Researcher: A tyrosine sits on a loop at this site, beside a set of strands bearing both hydrophobic and charged side chains. The target is a protein from Anaerovibrio annotated as a Rho guanine nucleotide exchange factor, possibly just one domain: MYKVKVVTSGFQKDLKGKREKVAHLAEGQYHFRNNKHYVKYNDSDLDKENVIATTIKTDGGKLTIFRRGAVDTEMIFLHGEMTHTSYHTPYGPMELEINTRQLEINMDEVGGQGEIDLFYDLAVNGSPVGEYELHIKISNAGK

The starting nanobody, numbered sequentially along the chain, is: QVQLQESGGGLVQPGGSLRLSCAASGTTSGLAYMGWYRQAPGKERELVASIFLDGSKIYAESVEGRFTISRDNVKNTLYLQMNSLKPEDTAMYYCRDRVSDSWGQGTQVTVSS

Backbone model:
């Protein structure tokens, strides 16, 4: 287990084609077990009552991002593939459709670090909402 | 169809704080994918913050660490807490439901001594 920094940077592009620069920083933990890489962090900004627990899970080819918050979500990414996930929410069922255009995963369990490059399209309830180009850098911060 | 109404803007001194609210009504996506945007005079509209169904949040680099997006699903209200305000934050602020691509009319924030 390692303490890590998780830095996400990149762009999102809405239906009108405008690119919006995005960034996120979190501190968390890196585990390697059963031939899978796990990166876990909590995101609570300035409002600790709305803590979101995130798990990034990968075997090097498949990427799954779990979030546990007001609604629990599971986003599944496979290079060149479309995936679907459904949720029950207080406002009715929601369906996510993810078209993973590109996914490159480079994890170093010995060094407690890694990088993920991800390009995908997202649709919610059949409505396209945007395109995402993200770089996730995981850096060893001790232990 | 969703209808969005922003409030909470105003005139504030540099270093001050404001809290913006966005009330949602009508047929809503449950605030599943919401964002705050701003537009300063002579500038293009830009993303300030977004919040997704699971509560995950994204911020523009220029506001990271100073602004907090949040949502109250019982009240169908989106919030933007703005701290450590700078003159550069002066803009019209808009709430957007990204699933329906619906926008509010905006609320003015002016940061001036």
């Amino acid at each position: 287990m390692y303490k890590v920094k998780v830095v996400t940077s990149g762009f999102q592009k809405d239906l009108k084609g405008k690119r919006e620069k995005v960034a996120h920083l979190a501190e968390g933990q890196y585990h390697f077990r059963n031939n899978k890489h796990y990166v876990k962090y909590n995101d609570s900004d300035l409002d600790k009552e709305n803590v979101i627990a995130t798990t990034i899970k990968t075997d090097g080819g498949k990427l799954t991002i779990f979030r546990r918050g007001a609604v629990d979500t599971e986003m599944i990414f496979l290079h060149g593939e479309m995936t679907h996930t459904s949720y029950h929410t207080p406002y009715g069922p929601m369906e996510l459709e993810i078209n993973t255009r590109q996914l490159e995963i480079n994890m170093d369990e010995v060094g407690g670090q890694g990088e993920i490059d991800l390009f995908y399209d997202l649709a919610v309830n059949g409505s396209p909402v945007g395109e995402y180009e993200l770089h996730i850098k995981i850096s060893n911060a001790g232990k | 169809q969703v209808q969005l109404q922003e409030s909470g803007g105003g005139l504030v001194q540099p270093g001050g704080s404001l809290r913006l609210s966005c009330a949602a009504s009508g047929t809503t996506s449950g605030l599943a994918y919401m964002g705050w945007y701003r537009q300063a005079p002579g500038k293009e509209r830009e993303l300030v913050a977004s919040i997704f169904l699971d509560g995950s949040k994204i911020y523009a680099e220029s506001v990271e660490g100073r602004f907090t997006i949040s949502r109250d699903n019982v009240k169908n209200t989106l919030y933007l807490q703005m701290n450590s305000l700078k003159p550069e934050d002066t803009a019209m602020y808009y709430c957007r439901d990204r699933v329906s691509d619906s926008w509010g009319q905006g609320t003015q924030v002016t940061v001036s001594s």

Modeller: Every structure and change in binding here is a computed prediction, not an experimental observation.

Researcher: The first mutant combines Y33W in CDR1 with I58V in CDR2. Binder Tyr33 lies against target Val129 and hydrogen-bonds to Tyr132, while binder Ile58 touches target Val22. What happens?

Modeller: The modelled interaction gets much stronger, and this becomes the incumbent, the design to beat. Trp33 spreads across target Gln12, Leu122, Val129, Gly130 and Tyr132, and Val58 touches Val22 and Tyr132. Binder Asp54 also gains a salt bridge to target Arg67. The broad indole plausibly covers this surface better, though the replacements share the credit.

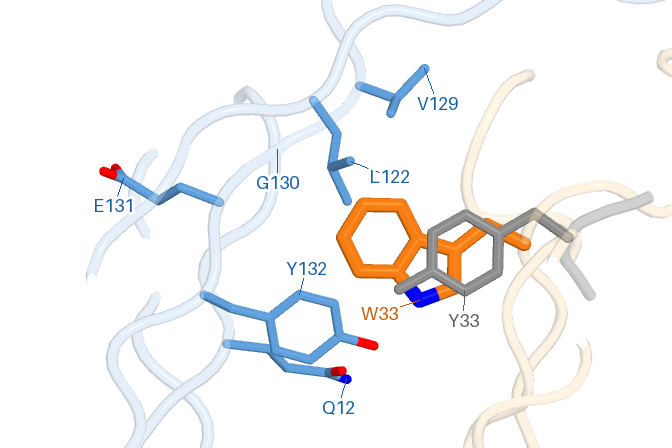
Y33W is shown with the old side chain in gray, the new one in orange, and target residues including Leu122, Val129 and Tyr132 in blue. Each close-up shows one of several predicted models, with close polar atoms joined by dashes; the description keeps to bonds found in a majority of the models.

Researcher: What about W33F, with a smaller ring on that patch from target Gln12 to Tyr132?

Modeller: That is a far poorer predicted binder. The pose shifts, and Phe33 settles on target Leu96, Leu122, Val124 and Val129, while binder Tyr37 loses target Glu20. Aromatic character alone seems insufficient, so Trp33 stays.

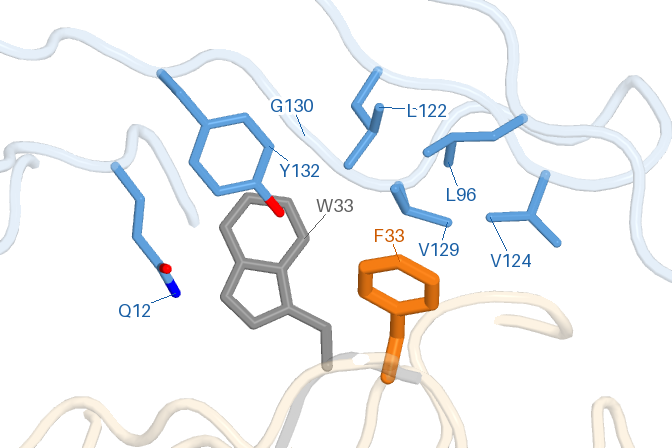
W33F is shown with target Gln12, Leu96, Leu122, Val124, Val129 and Tyr132.

Researcher: And W33N with D54S? Besides the tryptophan, that replaces CDR2 Asp54, which pairs with target Arg67 and contacts Thr73 and Met75.

Modeller: The pair is predicted to weaken binding greatly, and no reliable pose emerges. Losing a broad nonpolar surface or a salt bridge could each explain it.

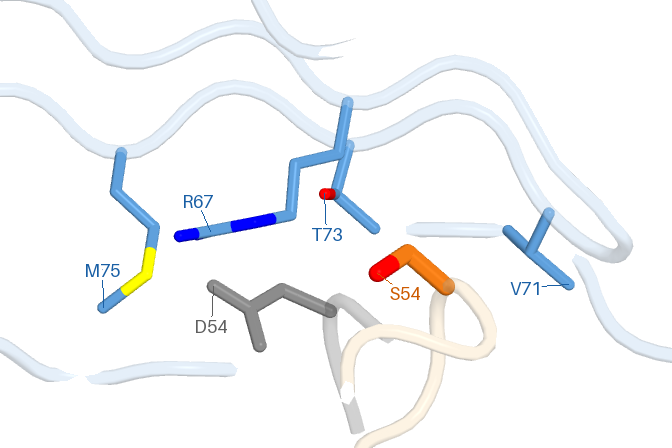
D54S is shown with target Arg67, Val71, Thr73 and Met75.

Researcher: Take G30N with Y59L. CDR1 Gly30 grazes target Tyr91 and Met94. CDR2 Tyr59 rests on target His24 and makes a backbone hydrogen bond with Ala23.

Modeller: The modelled interaction gets much weaker, with the binder's placement uncertain. Leucine may pack less well on histidine, or asparagine may disturb CDR1.

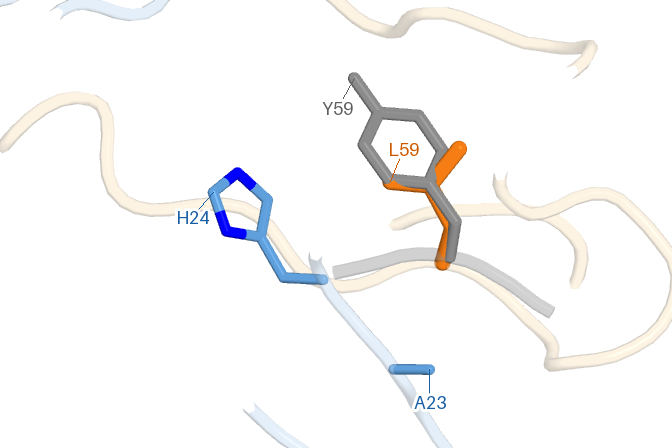
Y59L is shown with target Ala23 and His24.

Researcher: How do S50F and R98N fare? CDR2 Ser50 hydrogen-bonds to target Gln12. CDR3 Arg98 leans on that glutamine and forms a salt bridge with Glu20.

Modeller: They make a much poorer predicted binder, without a dependable pose. Phenylalanine cannot keep serine's hydrogen bond and may crowd the site, while asparagine lacks arginine's reach and charge.

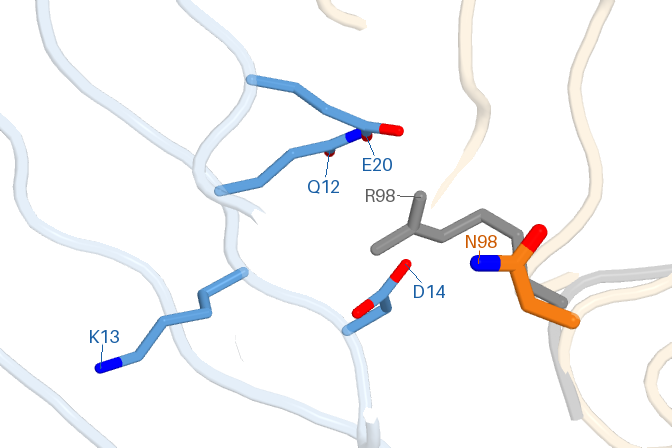
R98N is laid onto the earlier design's pose, with target Gln12, Lys13, Asp14 and Glu20.

Researcher: CDR1 Leu31 touches target Tyr91. What does L31F do?

Modeller: It is predicted to weaken binding sharply. Phe31 still meets Tyr91, but binder Asp54 loses target Met75, and binder Arg98 loses target Gln12. These modest changes do not really explain so large a drop.

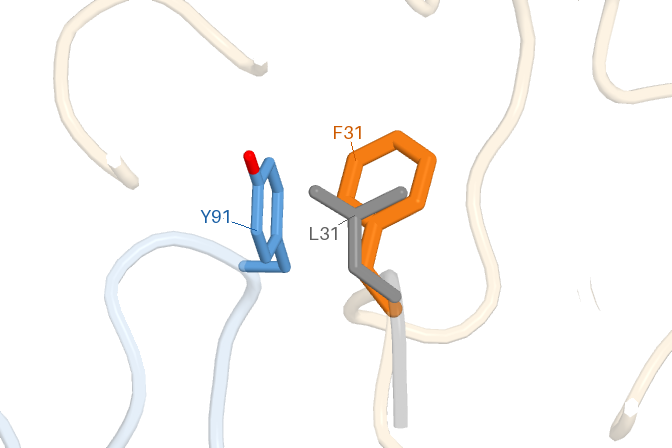
L31F is shown with target Tyr91.

Researcher: Consider F52W with G55A, both in CDR2. Phe52 sits on target Leu96 and Leu122, and Gly55 only brushes target Ile52 and Arg67.

Modeller: The modelled interaction gets far weaker, and the complex has no convincing arrangement. The indole may be too large here, or the loop may need glycine's backbone freedom.

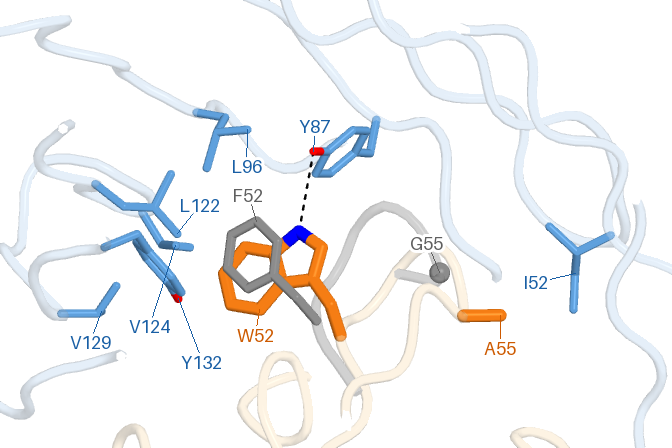
F52W and G55A are shown with target Ile52, Tyr87, Leu96, Leu122 and Val124.

Researcher: What about G30V alone, where the binder's glycine skims target Tyr91 and Met94?

Modeller: This is plainly a better predicted binder and becomes the incumbent. Val30 nestles against target Thr89 and Tyr91. Binder Ala32 gains target Val124, and binder Val74 makes a backbone hydrogen bond to Tyr91, although binder Leu31 and Asn76 let go of that tyrosine. A compact nonpolar group probably fills space that glycine leaves empty.

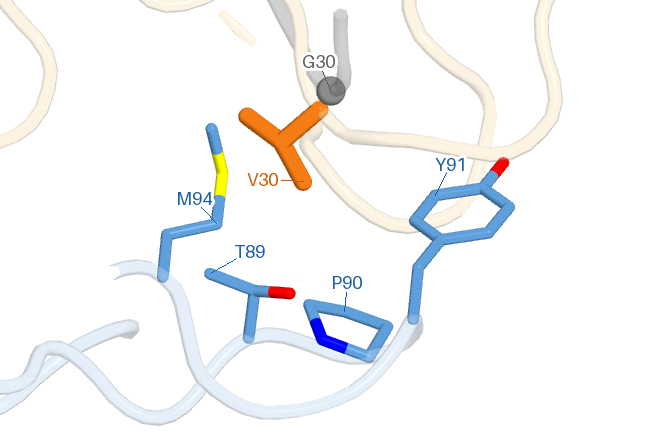
G30V is shown with target Thr89, Pro90, Tyr91 and Met94.

Researcher: Next come F52Y and R96H. Binder Phe52 now touches target Leu96, Leu122 and Val124, and CDR3 Arg96 forms salt bridges with target Asp14 and Glu20.

Modeller: Together they are predicted to weaken binding severely, leaving no trustworthy pose. A hydroxyl may be unwelcome among those hydrophobic residues, and the shorter, mostly neutral histidine is unlikely to keep the salt bridges. Either could be responsible.

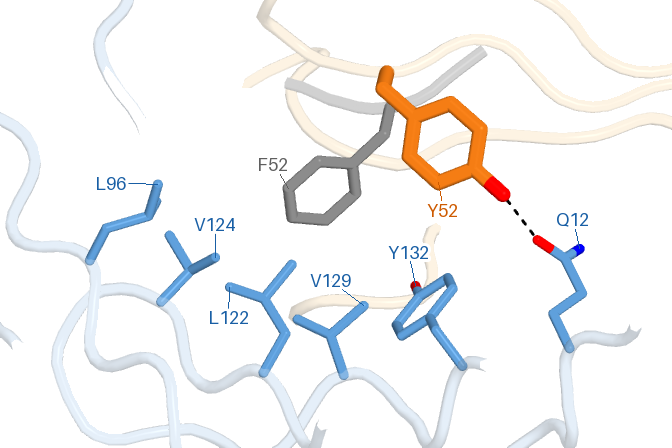
F52Y is shown with target Leu96, Leu122, Val124 and Tyr132.

Researcher: What if R98L alone replaces the binder arginine that meets target Gln12 and Glu20?

Modeller: The modelled interaction gets much weaker, and the pose is unresolved. This isolates Arg98 and suggests that nonpolar packing cannot substitute for a long, positive side chain beside the glutamate.

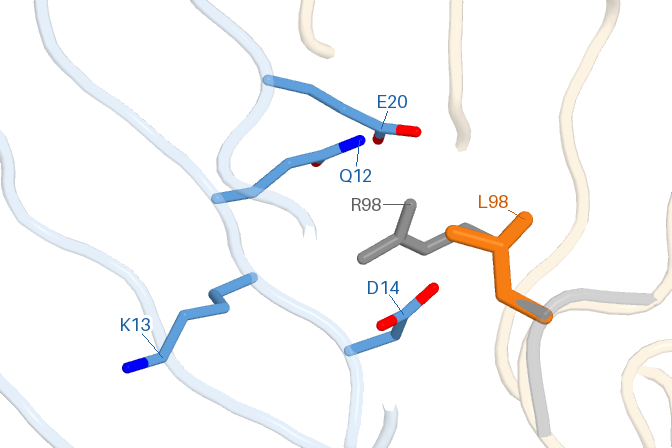
R98L is laid onto the earlier design's pose, with target Gln12, Asp14 and Glu20.

Researcher: How about V30I with D101N? Binder Val30 rests on target Thr89 and Tyr91, and CDR3 Asp101 has a salt bridge to target Lys16.

Modeller: The result is a far poorer predicted binder with no settled placement. Both replacements look conservative, yet isoleucine may overfill the space, and asparagine removes the charge facing the lysine.

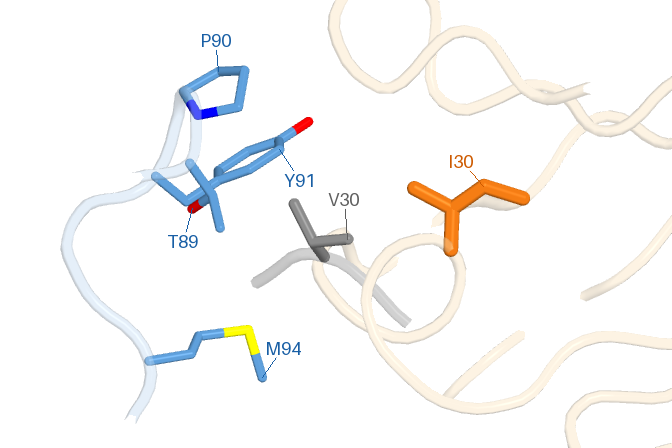
V30I is laid onto the earlier design's pose, with target Thr89, Pro90, Tyr91 and Met94.

Researcher: And R98Y, putting a polar aromatic where the binder's arginine meets target Gln12 and Glu20?

Modeller: It is predicted to weaken binding greatly, again without a credible pose. Tyrosine offers size and a hydrogen-bond donor but, like leucine and asparagine, no positive charge, which is probably what counts.

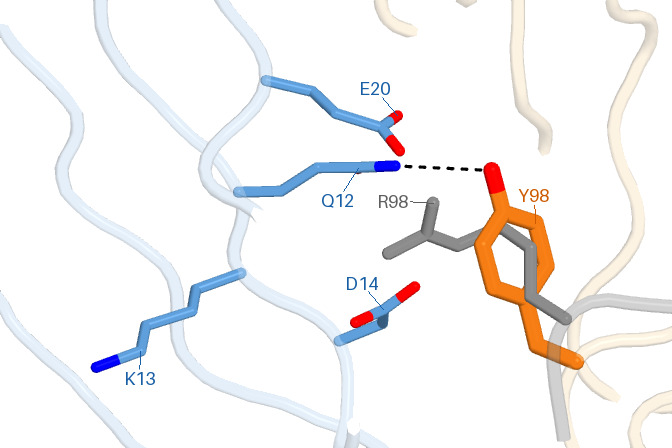
R98Y is shown with target Gln12, Asp14 and Glu20.

Researcher: CDR2 Lys57 lies against target Asp43. What does K57N change?

Modeller: The modelled interaction stays about the same, and the incumbent stands. Asn57 hydrogen-bonds to target His24, while binder Tyr59 loses its packing on that histidine. Gains and losses may cancel, and charge here seems dispensable.

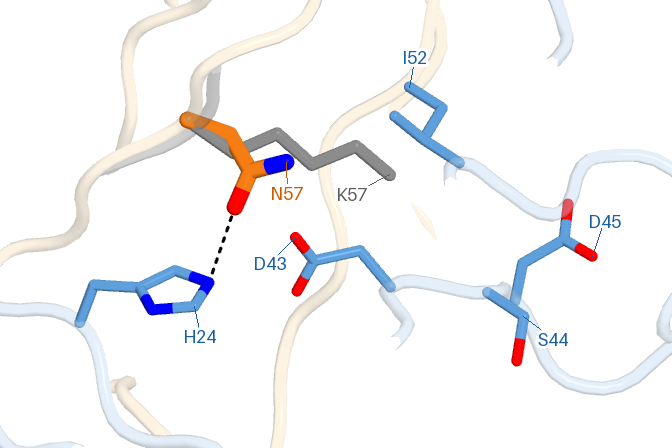
K57N is shown with target His24, Asp43, Ser44 and Asp45.

Researcher: Now take S56A with K57R. CDR2 Ser56 has only glancing contact with target Arg67 and Tyr132, and Lys57 still touches target Asp43.

Modeller: The pair is predicted to strengthen binding clearly, and both carry forward in a new incumbent. Arg57 keeps Asp43 and adds a hydrogen bond to the backbone of target Asn50, while Ala56 remains marginal. Binder Thr68 gains target Asp45, though binder Arg96 loses target Glu20. Arginine's reach is a plausible reason, but its effect is not separated from alanine's.

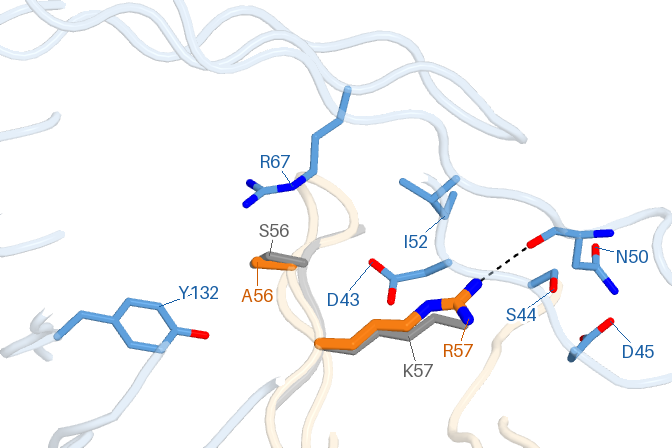
K57R and S56A are shown with target Asp43, Asn50, Arg67 and Tyr132.

Researcher: What about A56S with R98P? Binder Ala56 hardly meets target Arg67 and Tyr132. Binder Arg98 touches target Gln12 and now pairs with both Asp14 and Glu20.

Modeller: The modelled interaction gets far weaker. The pose moves, Pro98 lands on target Val129, and binder Val30 leaves target Thr89 and Tyr91. Since earlier incumbents carry Ser56, proline is the likelier cause, removing the charge and constraining CDR3.

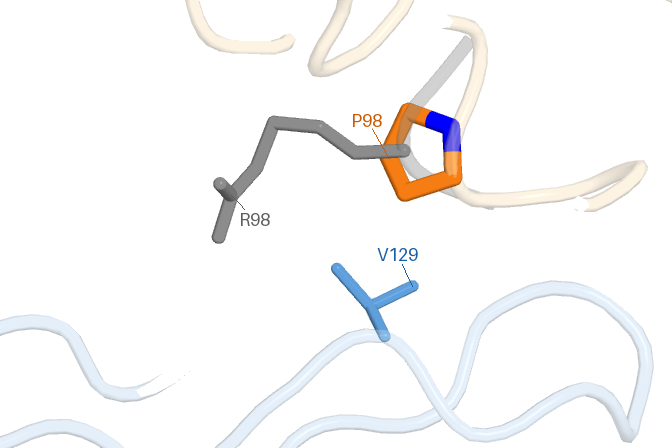
For R98P, the old binder is laid onto the new pose, with target Val129.

Researcher: Binder Gly55 makes faint contact with target Ile52 and Arg67. How does G55K fare?

Modeller: It is a much poorer predicted binder, with no reliable pose. Lysine could clash or repel Arg67. The alanine-containing mutant also fares badly, so a need for glycine's small size or flexibility would fit both.

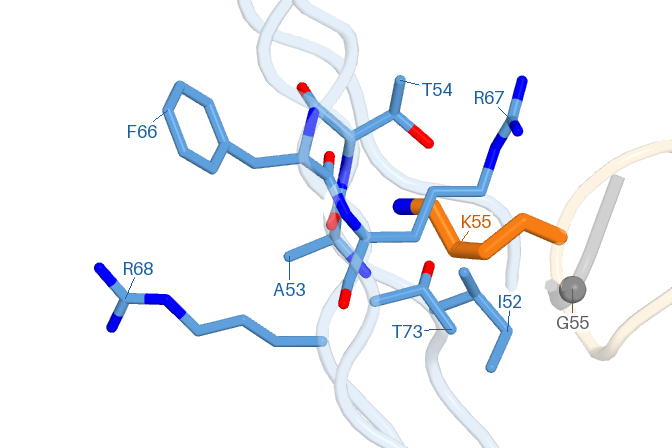
G55K is laid onto the earlier design's pose, with target Ile52, Arg67, Arg68 and Thr73.

Researcher: Consider S29A with D54E. CDR1 Ser29 just grazes target Tyr91. Binder Asp54 pairs with target Arg67, touches Thr73 and Met75, and makes a backbone hydrogen bond to Thr73.

Modeller: These are predicted to weaken binding heavily. Ala29 has no persistent contact, and Glu54 merely skims target Ile52, Ala70 and Val71. The salt bridge disappears despite the retained charge, suggesting that length matters, although S29A may contribute.

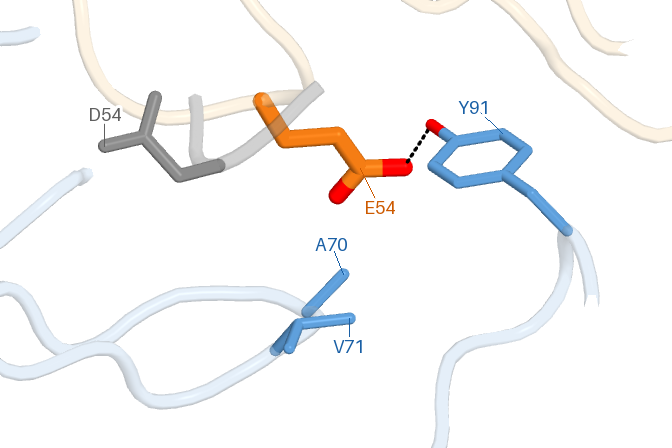
For D54E, the old binder is laid onto the new pose, with target Ala70, Val71 and Tyr91.

Researcher: And D54E with R96H? Binder Asp54 has those same partners, and binder Arg96 forms a salt bridge with target Asp14.

Modeller: The modelled interaction gets much weaker. Glu54 turns to target Val71, touching it and hydrogen-bonding to its backbone, while His96 finds no steady partner. Glutamate misses Arg67 in both mutants, which suggests aspartate fits better, though neither isolates it.

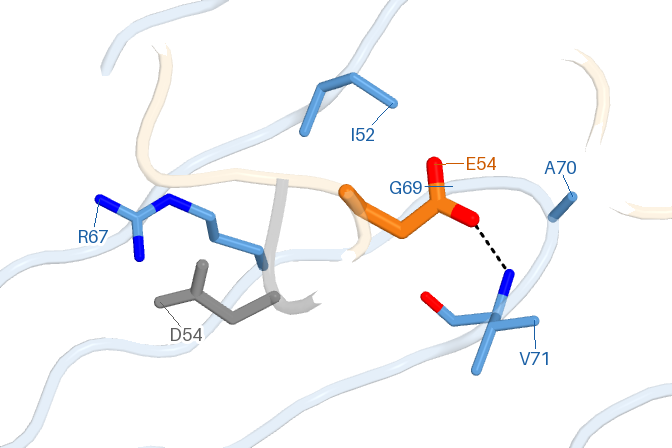
For D54E, the old binder is laid onto the new pose, with target Ile52, Arg67, Ala70 and Val71.

Researcher: Which design comes out best overall?

Modeller: The one carrying G30V, Y33W, S56A, K57R and I58V. It is a far better predicted binder than the start, with a confidently modelled interface: QVQLQESGGGLVQPGGSLRLSCAASGTTSVLAWMGWYRQAPGKERELVASIFLDGARVYAESVEGRFTISRDNVKNTLYLQMNSLKPEDTAMYYCRDRVSDSWGQGTQVTVSS

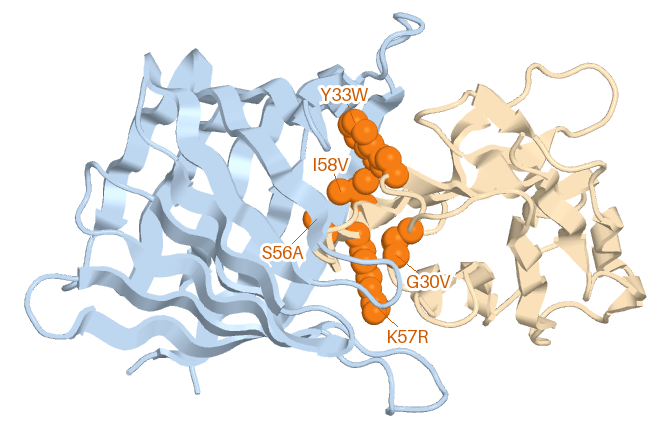
The final complex is shown with the target in pale blue, the binder in pale orange, and side chains that differ from the start as orange spheres.

Researcher: So what does this target want from a binder?

Modeller: The predictions favor hydrophobic side chains of the appropriate size: binder Trp33 across target Leu122, Val129 and Tyr132, binder Phe52 on target Leu96, Leu122 and Val124, and a compact Val30 against the target's Tyr91 loop. Around these they favor matched charges, most clearly binder Arg98 facing target Asp14 and Glu20. Binder Asp54, Arg96 and Asp101 appear to suit target Arg67, Asp14 and Lys16 respectively, though that evidence, like the case for Phe52, comes from paired replacements. Binder position 57 accepts varied polar residues, with arginine beside Ala56 doing best. The predictions argue against shrinking Trp33, neutralizing Arg98, putting phenylalanine at position 31 or replacing Gly55, and more tentatively against lengthening Asp54 or enlarging Phe52.